Client: A tryptophan sits in a loop at this site, on a Bacteroidota SAM-dependent methyltransferase RsmB/NOP-type domain-containing protein. The target sequence is: MAKLLENQGILSQDPGPNYPSALVLSRQNIFQNDLFKSGFFEVQDANSQLIAPFLDVQAGMRVIDACAGAGGKSLHLAALMKNKGTLLCLDKEAYKLNELRNRSSRAGVSIIETRPIESTKTIKRLHRSCDRLLLDVPCSGLGVLRRNPDAKWKLSPSFISEIHTIQAQILSQYSEMLKPGGKLVYATCSILPSENQKQVSSFLEASKNFELEEESTIWPDQKGFDGFYMARLTRKNN

My starting minibinder, 81 residues long, is: SLSIEEKVEILDSLNDEQGHMFLRMLFHNIFASGGSLKTFVEVLERMEEKFKRRGLEDSEGFKVLLDFLEVMRKELEEANQ

Here is the predicted structure of the unmutated complex.
Amino acid sequence: MAKLLENQGILSQDPGPNYPSALVLSRQNIFQNDLFKSGFFEVQDANSQLIAPFLDVQAGMRVIDACAGAGGKSLHLAALMKNKGTLLCLDKEAYKLNELRNRSSRAGVSIIETRPIESTKTIKRLHRSCDRLLLDVPCSGLGVLRRNPDAKWKLSPSFISEIHTIQAQILSQYSEMLKPGGKLVYATCSILPSENQKQVSSFLEASKNFELEEESTIWPDQKGFDGFYMARLTRKNN
Amino acid sequence: SLSIEEKVEILDSLNDEQGHMFLRMLFHNIFASGGSLKTFVEVLERMEEKFKRRGLEDSEGFKVLLDFLEVMRKELEEANQ
């Protein structure tokens, strides 16, 4: 792991009197190294570990992770809840929830229930049911250096437009699962404003029942940590 | 750091998937160095100009560049609103 990052850093250093030749050889080495492309770095996202604590969960709460995937953040949430309460993990892709269940069983977690999202009825039956709601939504991954299994590598105008539609739909529809007085976190692995601040502000303009409590953008840095965005919203009691 | 000509030469040598990964890495490095979305758009525009001057417009790398540029120009326009 660290040697691959050091090789990338070495490529950015001036190797002395033959700058162009050293850069050409270094470029070939980077793109010939399948470890970067194979997702070898997927497990080391230290920055995304800030999202679960940001939701402000407590033992005994009813919590929904609405885009749970294979459950990395779900397991983190369960640990923060001290394995007490209920944690409902939803995803449109039922096969991802199989891996989440296997991981939950191996970790000895008893509070996780999985439920595939089969239609809008799945969400509607859960209206006003949770104290805390995590919306870790599909995104472009613009800010991620490492390969993410859920991130698309290709970026096009049609792809980003589709992502914006999905993000807006999730925020508008899934937010209704939150109880009055509850908190949700909207999070992406992107630093593009159109996926982040604009989505949140557009939602708040359309949904006067919600207000922004806190938001944070974590920028990529020279140590290779990924960028991401998170916003915590509260649902008003009125 | 890489010159615009070196960036063009690299991108021109890459297939579609590799080109996307290269531009994502360039994006990351620009922000990690204190750059901005505007900085990235300017770099892409200078690369576009060099591709055209060298007659490399048929390459997969150039097509990837144009997709990034269109997306990022829209991002920059919306950020200024």
């Amino acid at each position: 792991m660290a040697k691959l990052l050091e090789n990338q850093g070495i490529l950015s250093q001036d190797p002395g009197p033959n700058y162009p030749s050293a850069l050409v050889l270094s470029r070939q080495n980077i793109f010939q190294n399948d470890l970067f492309k194979s997702g070898f770095f997927e497990v080391q996202d230290a920055n995304s570990q800030l999202i679960a604590p940001f939701l402000d969960v407590q033992a005994g709460m009813r919590v929904i992770d609405a885009c749970a995937g294979a459950g990395g953040k779900s397991l983190h949430l369960a640990a923060l809840m001290k394995n007490k309460g209920t944690l409902l993990c939803l995803d449109k892709e039922a096969y991802k929830l199989n891996e989440l269940r296997n991981r939950s069983s191996r970790a000895g977690v008893s509070i996780i229930e999985t439920r595939p999202i089969e239609s809008t009825k799945t969400i509607k039956r859960l209206h006003r049911s949770c104290d805390r709601l995590l919306l870790d939504v599909p995104c472009s991954g613009l800010g991620v250096l490492r390969r993410n299994p859920d991130a698309k590598w290709k970026l096009s105008p049609s792809f980003i437009s589709e992502i914006h539609t999905i993000q807006a739909q999730i925020l508008s529809q899934y937010s209704e699962m939150l109880k009055p007085g509850g908190k949700l976190v909207y999070a992406t692995c992107s630093i593009l404003p159109s996926e982040n601040q604009k989505q949140v502000s557009s939602f708040l303009e359309a949904s006067k029942n919600f207000e922004l409590e806190e938001e944070s953008t974590i920028w990529p840095d020279q140590k290779g940590f990924d960028g991401f965005y998170m916003a915590r919203l509260t649902r008003k009691n009125n | 750091s890489l010159s615009i000509e070196e960036k063009v030469e690299i991108l021109d040598s890459l297939n579609d998937e590799q080109g996307h990964m290269f531009l994502r890495m360039l994006f990351h490095n620009i922000f990690a160095s204190g750059g901005s979305l505007k900085t990235f758009v300017e770099v892409l525009e200078r690369m576009e100009e060099k591709f055209k001057r060298r007659g490399l417009e048929d390459s997969e790398g150039f097509k990837v560049l144009l997709d990034f540029l269109e997306v990022m120009r829209k991002e920059l326009e919306e950020a200024n609103q």

Consultant: That is target W153, among loops facing binder helices 2 and 4. Every structure and outcome here is computed rather than measured.

Client: Does H20V+A32N leave binding affinity intact?

Consultant: No, predicted affinity drops sharply. In helix 2, H20 lies against target W153, K154 and L155, hydrogen-bonding to the L155 backbone, while A32 meets D221 and Q222. The mutant has no reliable pose. Valine cannot make that bond and asparagine may crowd its neighbors, but either could be responsible.

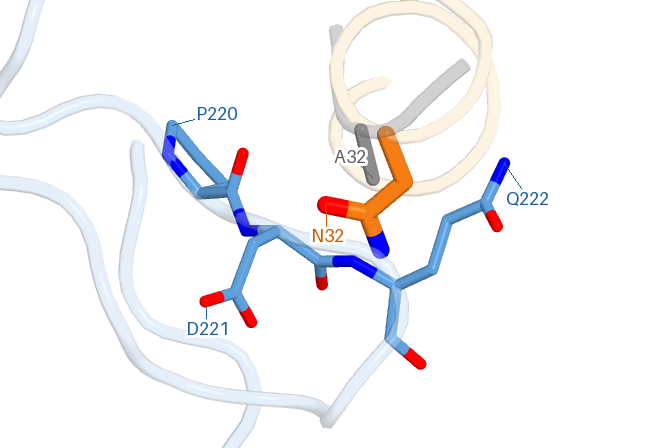
A32N laid onto the earlier pose near P220, D221 and Q222, with the old side chain gray, the new orange and target residues blue. Here and below, any dashes link polar atoms that lie close in one sampled model; the text follows the consensus of the predictions, so the two can differ.

Client: Can F22Y+F68I out-bind the current lead?

Consultant: No, it is predicted to fall short. Position 22 makes no lasting contact either way. In helix 4, I68 still touches target L155, but the pose shifts and binder H20 loses that leucine. The smaller side chain may support this patch less well.

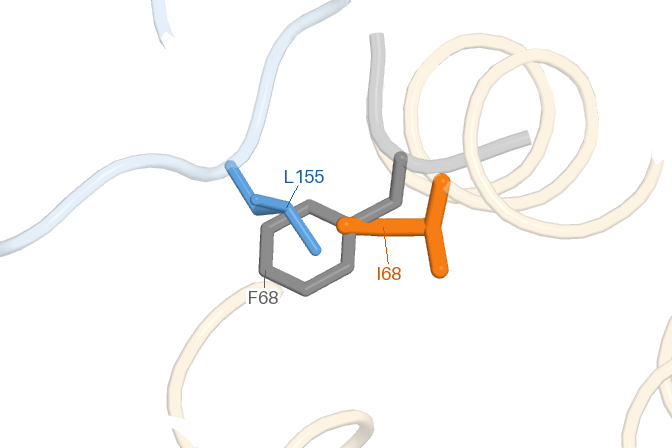
F68I beside target L155.

Client: Would R24F outcompete the current lead?

Consultant: No, it is expected to lose. R24, in helix 2, hydrogen-bonds to the backbone of target S140, G141, K152 and W153. Phenylalanine keeps the L142 and W153 contacts and adds R147, but forms no such bonds, and the binder shifts. A rigid ring probably suits this backbone-lined spot poorly.

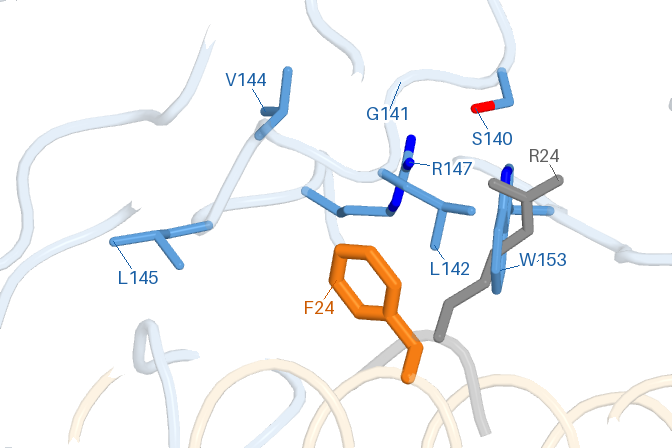
R24F among target S140, G141, L142, R147 and W153.

Client: Suppose someone swaps in I10D+F68W. Is that an upgrade?

Consultant: Yes, a predicted upgrade, and it becomes the current lead. Position 10, in helix 1, stays off the interface. W68 keeps target L155 and also reaches L142. The larger ring plausibly bridges the two leucines, though its effect is not isolated.

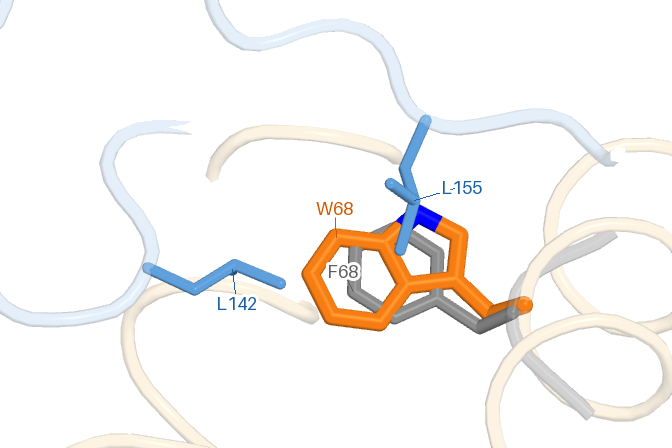
F68W with target L142 and L155.

Client: Does affinity survive F31M+V71A?

Consultant: No, modelled affinity falls steeply, with no dependable pose. Binder F31 rests on target I191 and W219, and V71 on L155, S156, P157 and I160. Losing a ring and trimming a valine probably weakens both hydrophobic patches.

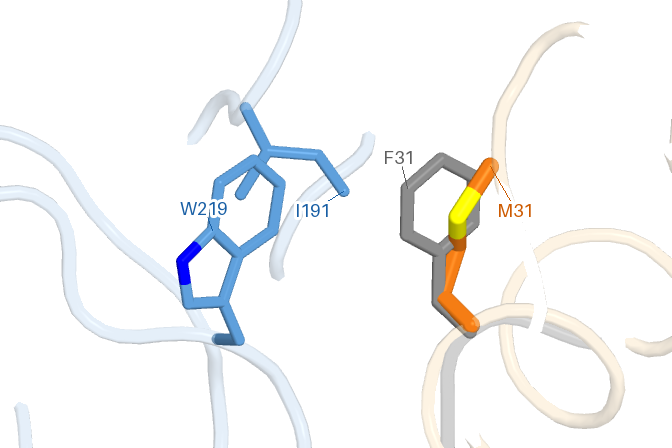
F31M laid onto the earlier pose near target I191 and W219.

Client: Can M21N+F27Q beat the current lead?

Consultant: No, its predicted binding is weaker. Binder M21 only grazes target W153, and asparagine loses that touch. F27 nestles against L142, I191 and L192, whereas glutamine merely brushes L142, I191 and P220. The pose moves and binder H20 loses its hydrogen bond. A polar amide seems ill suited to this greasy patch.

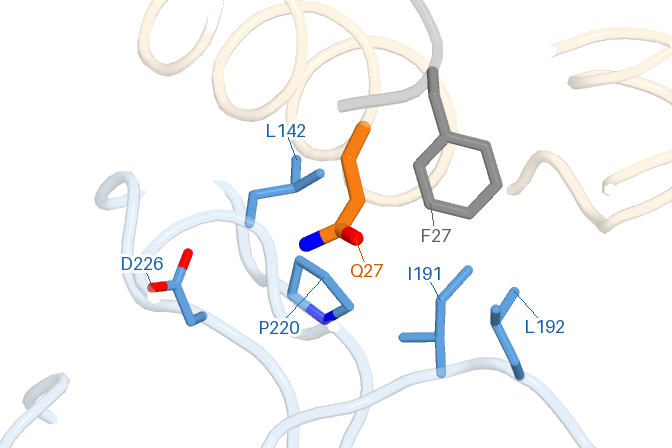
F27Q near target L142, I191, L192 and P220.

Client: Would M25W+E75M win the competition for the target?

Consultant: No, it is expected to lose badly. Neither residue at 25 holds a steady contact here. E75, in helix 4, touches target L192 and hydrogen-bonds to both the side chain and backbone of S194. Methionine still touches S194 but loses those bonds, which may explain the shifted pose.

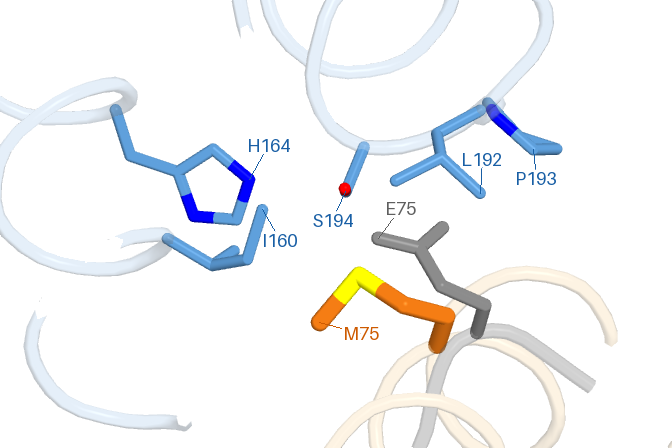
E75M near target L192, P193 and S194.

Client: Is M21A+R24N an upgrade?

Consultant: No, the prediction is more of a wash. A21 makes no steady contact, and N24 retains only target W153, giving up arginine's backbone bonds and its closeness to the like-charged R147. Binder H28 gains G143 and W68 gains W153, perhaps compensating. Those bonds therefore look dispensable in this setting.

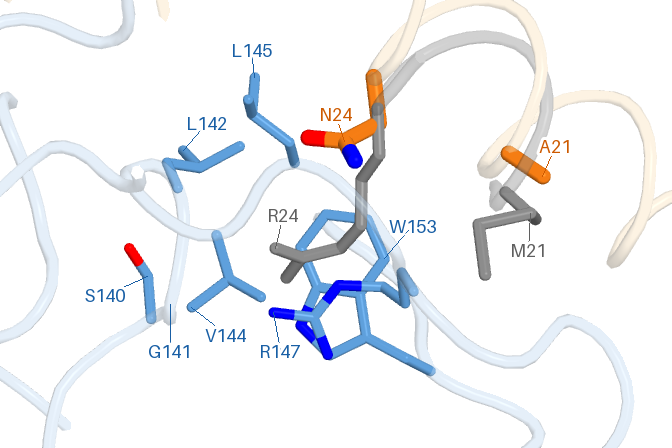
R24N and M21A, with target S140, G141, R147 and W153.

Client: Does F22I preserve affinity?

Consultant: Yes, predicted affinity is intact, and the current lead stays. Neither side chain at this helix 2 position steadily engages the target, so there seems little to lose.

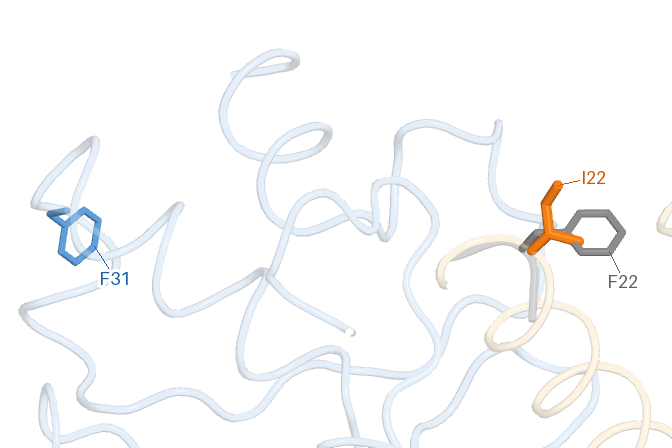
F22I with the target's F31.

Client: Can M25F+E75Y out-bind the current lead?

Consultant: No, it is predicted to fall far short, without a credible pose. Tyrosine replaces the compact carboxylate bonding to target S194 with a bulky ring. However, both E75 mutants also put an aromatic at 25, so the blame remains uncertain.

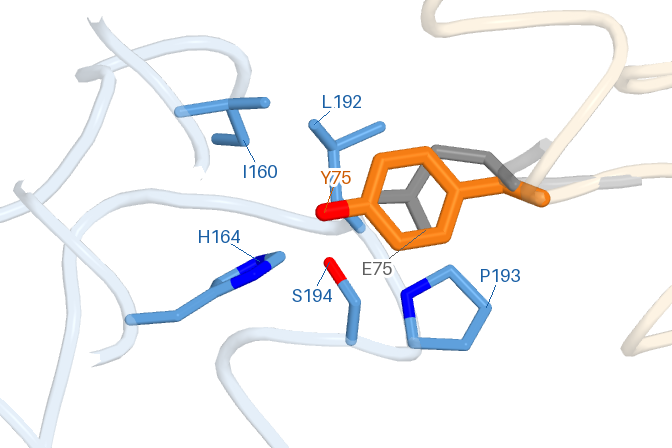
E75Y laid onto the earlier pose near target L192, P193 and S194.

Client: Would D67V outcompete the current lead?

Consultant: Yes, the prediction says it would, so it is carried forward. In helix 4, D67 touches target S156 and P157, and valine only S156. Binder W68 gains W153 and R24 bonds to the V144 backbone, while V71 loses I160. Removing a charge with no salt-bridge partner may make this edge easier to bury.

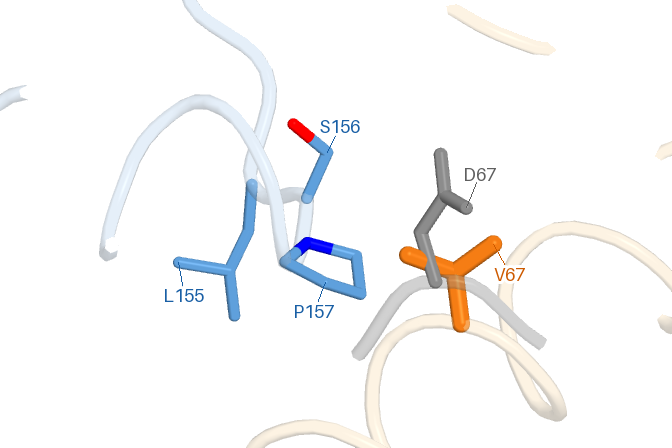
D67V beside target L155, S156 and P157.

Client: Suppose W68L+E78T goes in. Is binding better?

Consultant: No, it is a large predicted downgrade. W68 spans target L142, W153 and L155, while leucine reaches only L155. Binder D16 also loses its salt bridge to K154. T78, in helix 4, sits closer against P193, S194 and K198 than glutamate does, so the missing ring is the likelier cause.

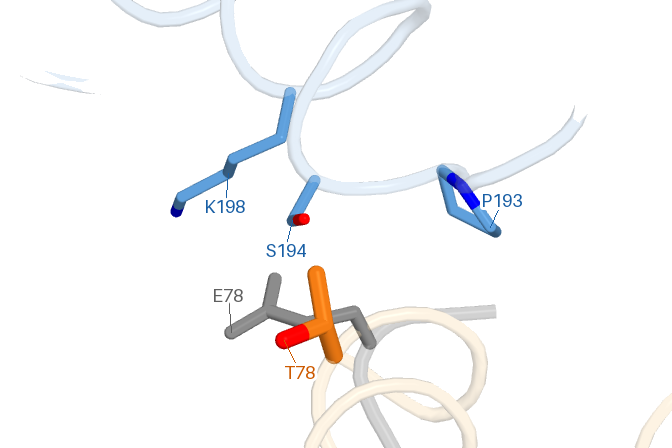
E78T beside target P193, S194 and K198.

Client: Does D16E+E78I leave affinity intact?

Consultant: Predicted affinity actually increases, making this the current lead. E16, in helix 2, keeps the salt bridge to target K154 and also lies against it. I78 settles onto P193, S194 and K198, which glutamate only skims. Its nonpolar surface may suit the proline and the lysine's carbon chain, but either substitution could contribute.

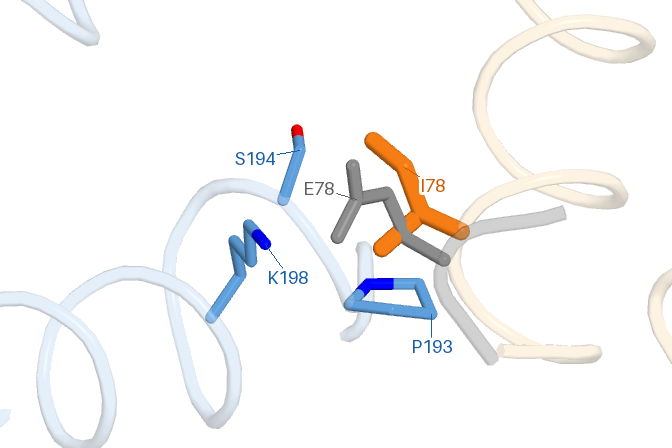
E78I beside target P193, S194 and K198.

Client: Can L14F bind more tightly than the current lead?

Consultant: No, it ties in the predictions. This binder loop position has no persistent target contact with either residue, so the ring apparently adds nothing.

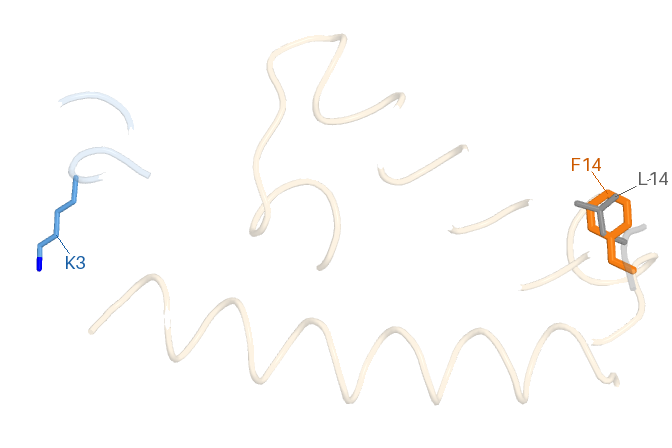
L14F with target K3.

Client: Would E16R outcompete the current lead?

Consultant: Probably not; their modelled binding is evenly matched, so E16 stays. Arginine loses the contact and salt bridge with target K154, and binder M25 slips off L145. The tie suggests this charge pair contributes little.

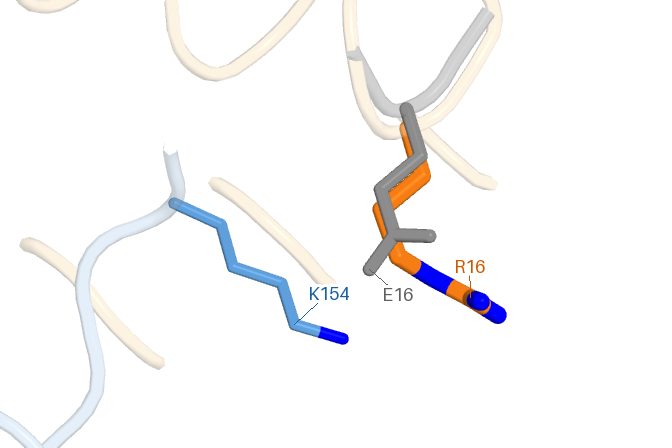
E16R beside target K154.

Client: Which design comes out best overall?

Consultant: The one carrying I10D+D16E+D67V+F68W+E78I, predicted to bind far better than the start. Its sequence is: SLSIEEKVEDLDSLNEEQGHMFLRMLFHNIFASGGSLKTFVEVLERMEEKFKRRGLEDSEGFKVLLVWLEVMRKELEIANQ

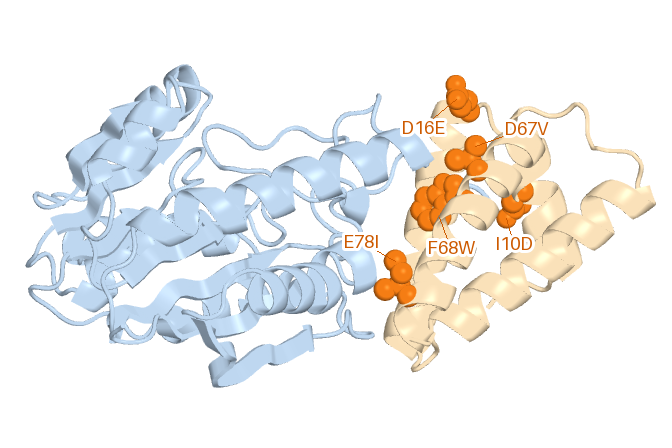
The final complex, target pale blue and binder pale orange, with side chains that differ from the start as orange spheres.

Client: What does this target want from a binder?

Consultant: The predictions favor a hydrophobic core with polar anchors, though paired substitutions blur individual credit. Binder F27 and F31 cover the patch around target I191, W68 spans L142, W153 and L155, and V71 meets L155 through P157. H20 and E75 supply hydrogen bonds to L155 and S194, while branched nonpolar residues suit 67 and probably 78. Positions 14, 16 and 22 look tolerant.

The predictions argue against phenylalanine at 24 and, less certainly, against a polar residue at 27, smaller side chains at 31, 68 or 71, and replacing H20, A32 or E75.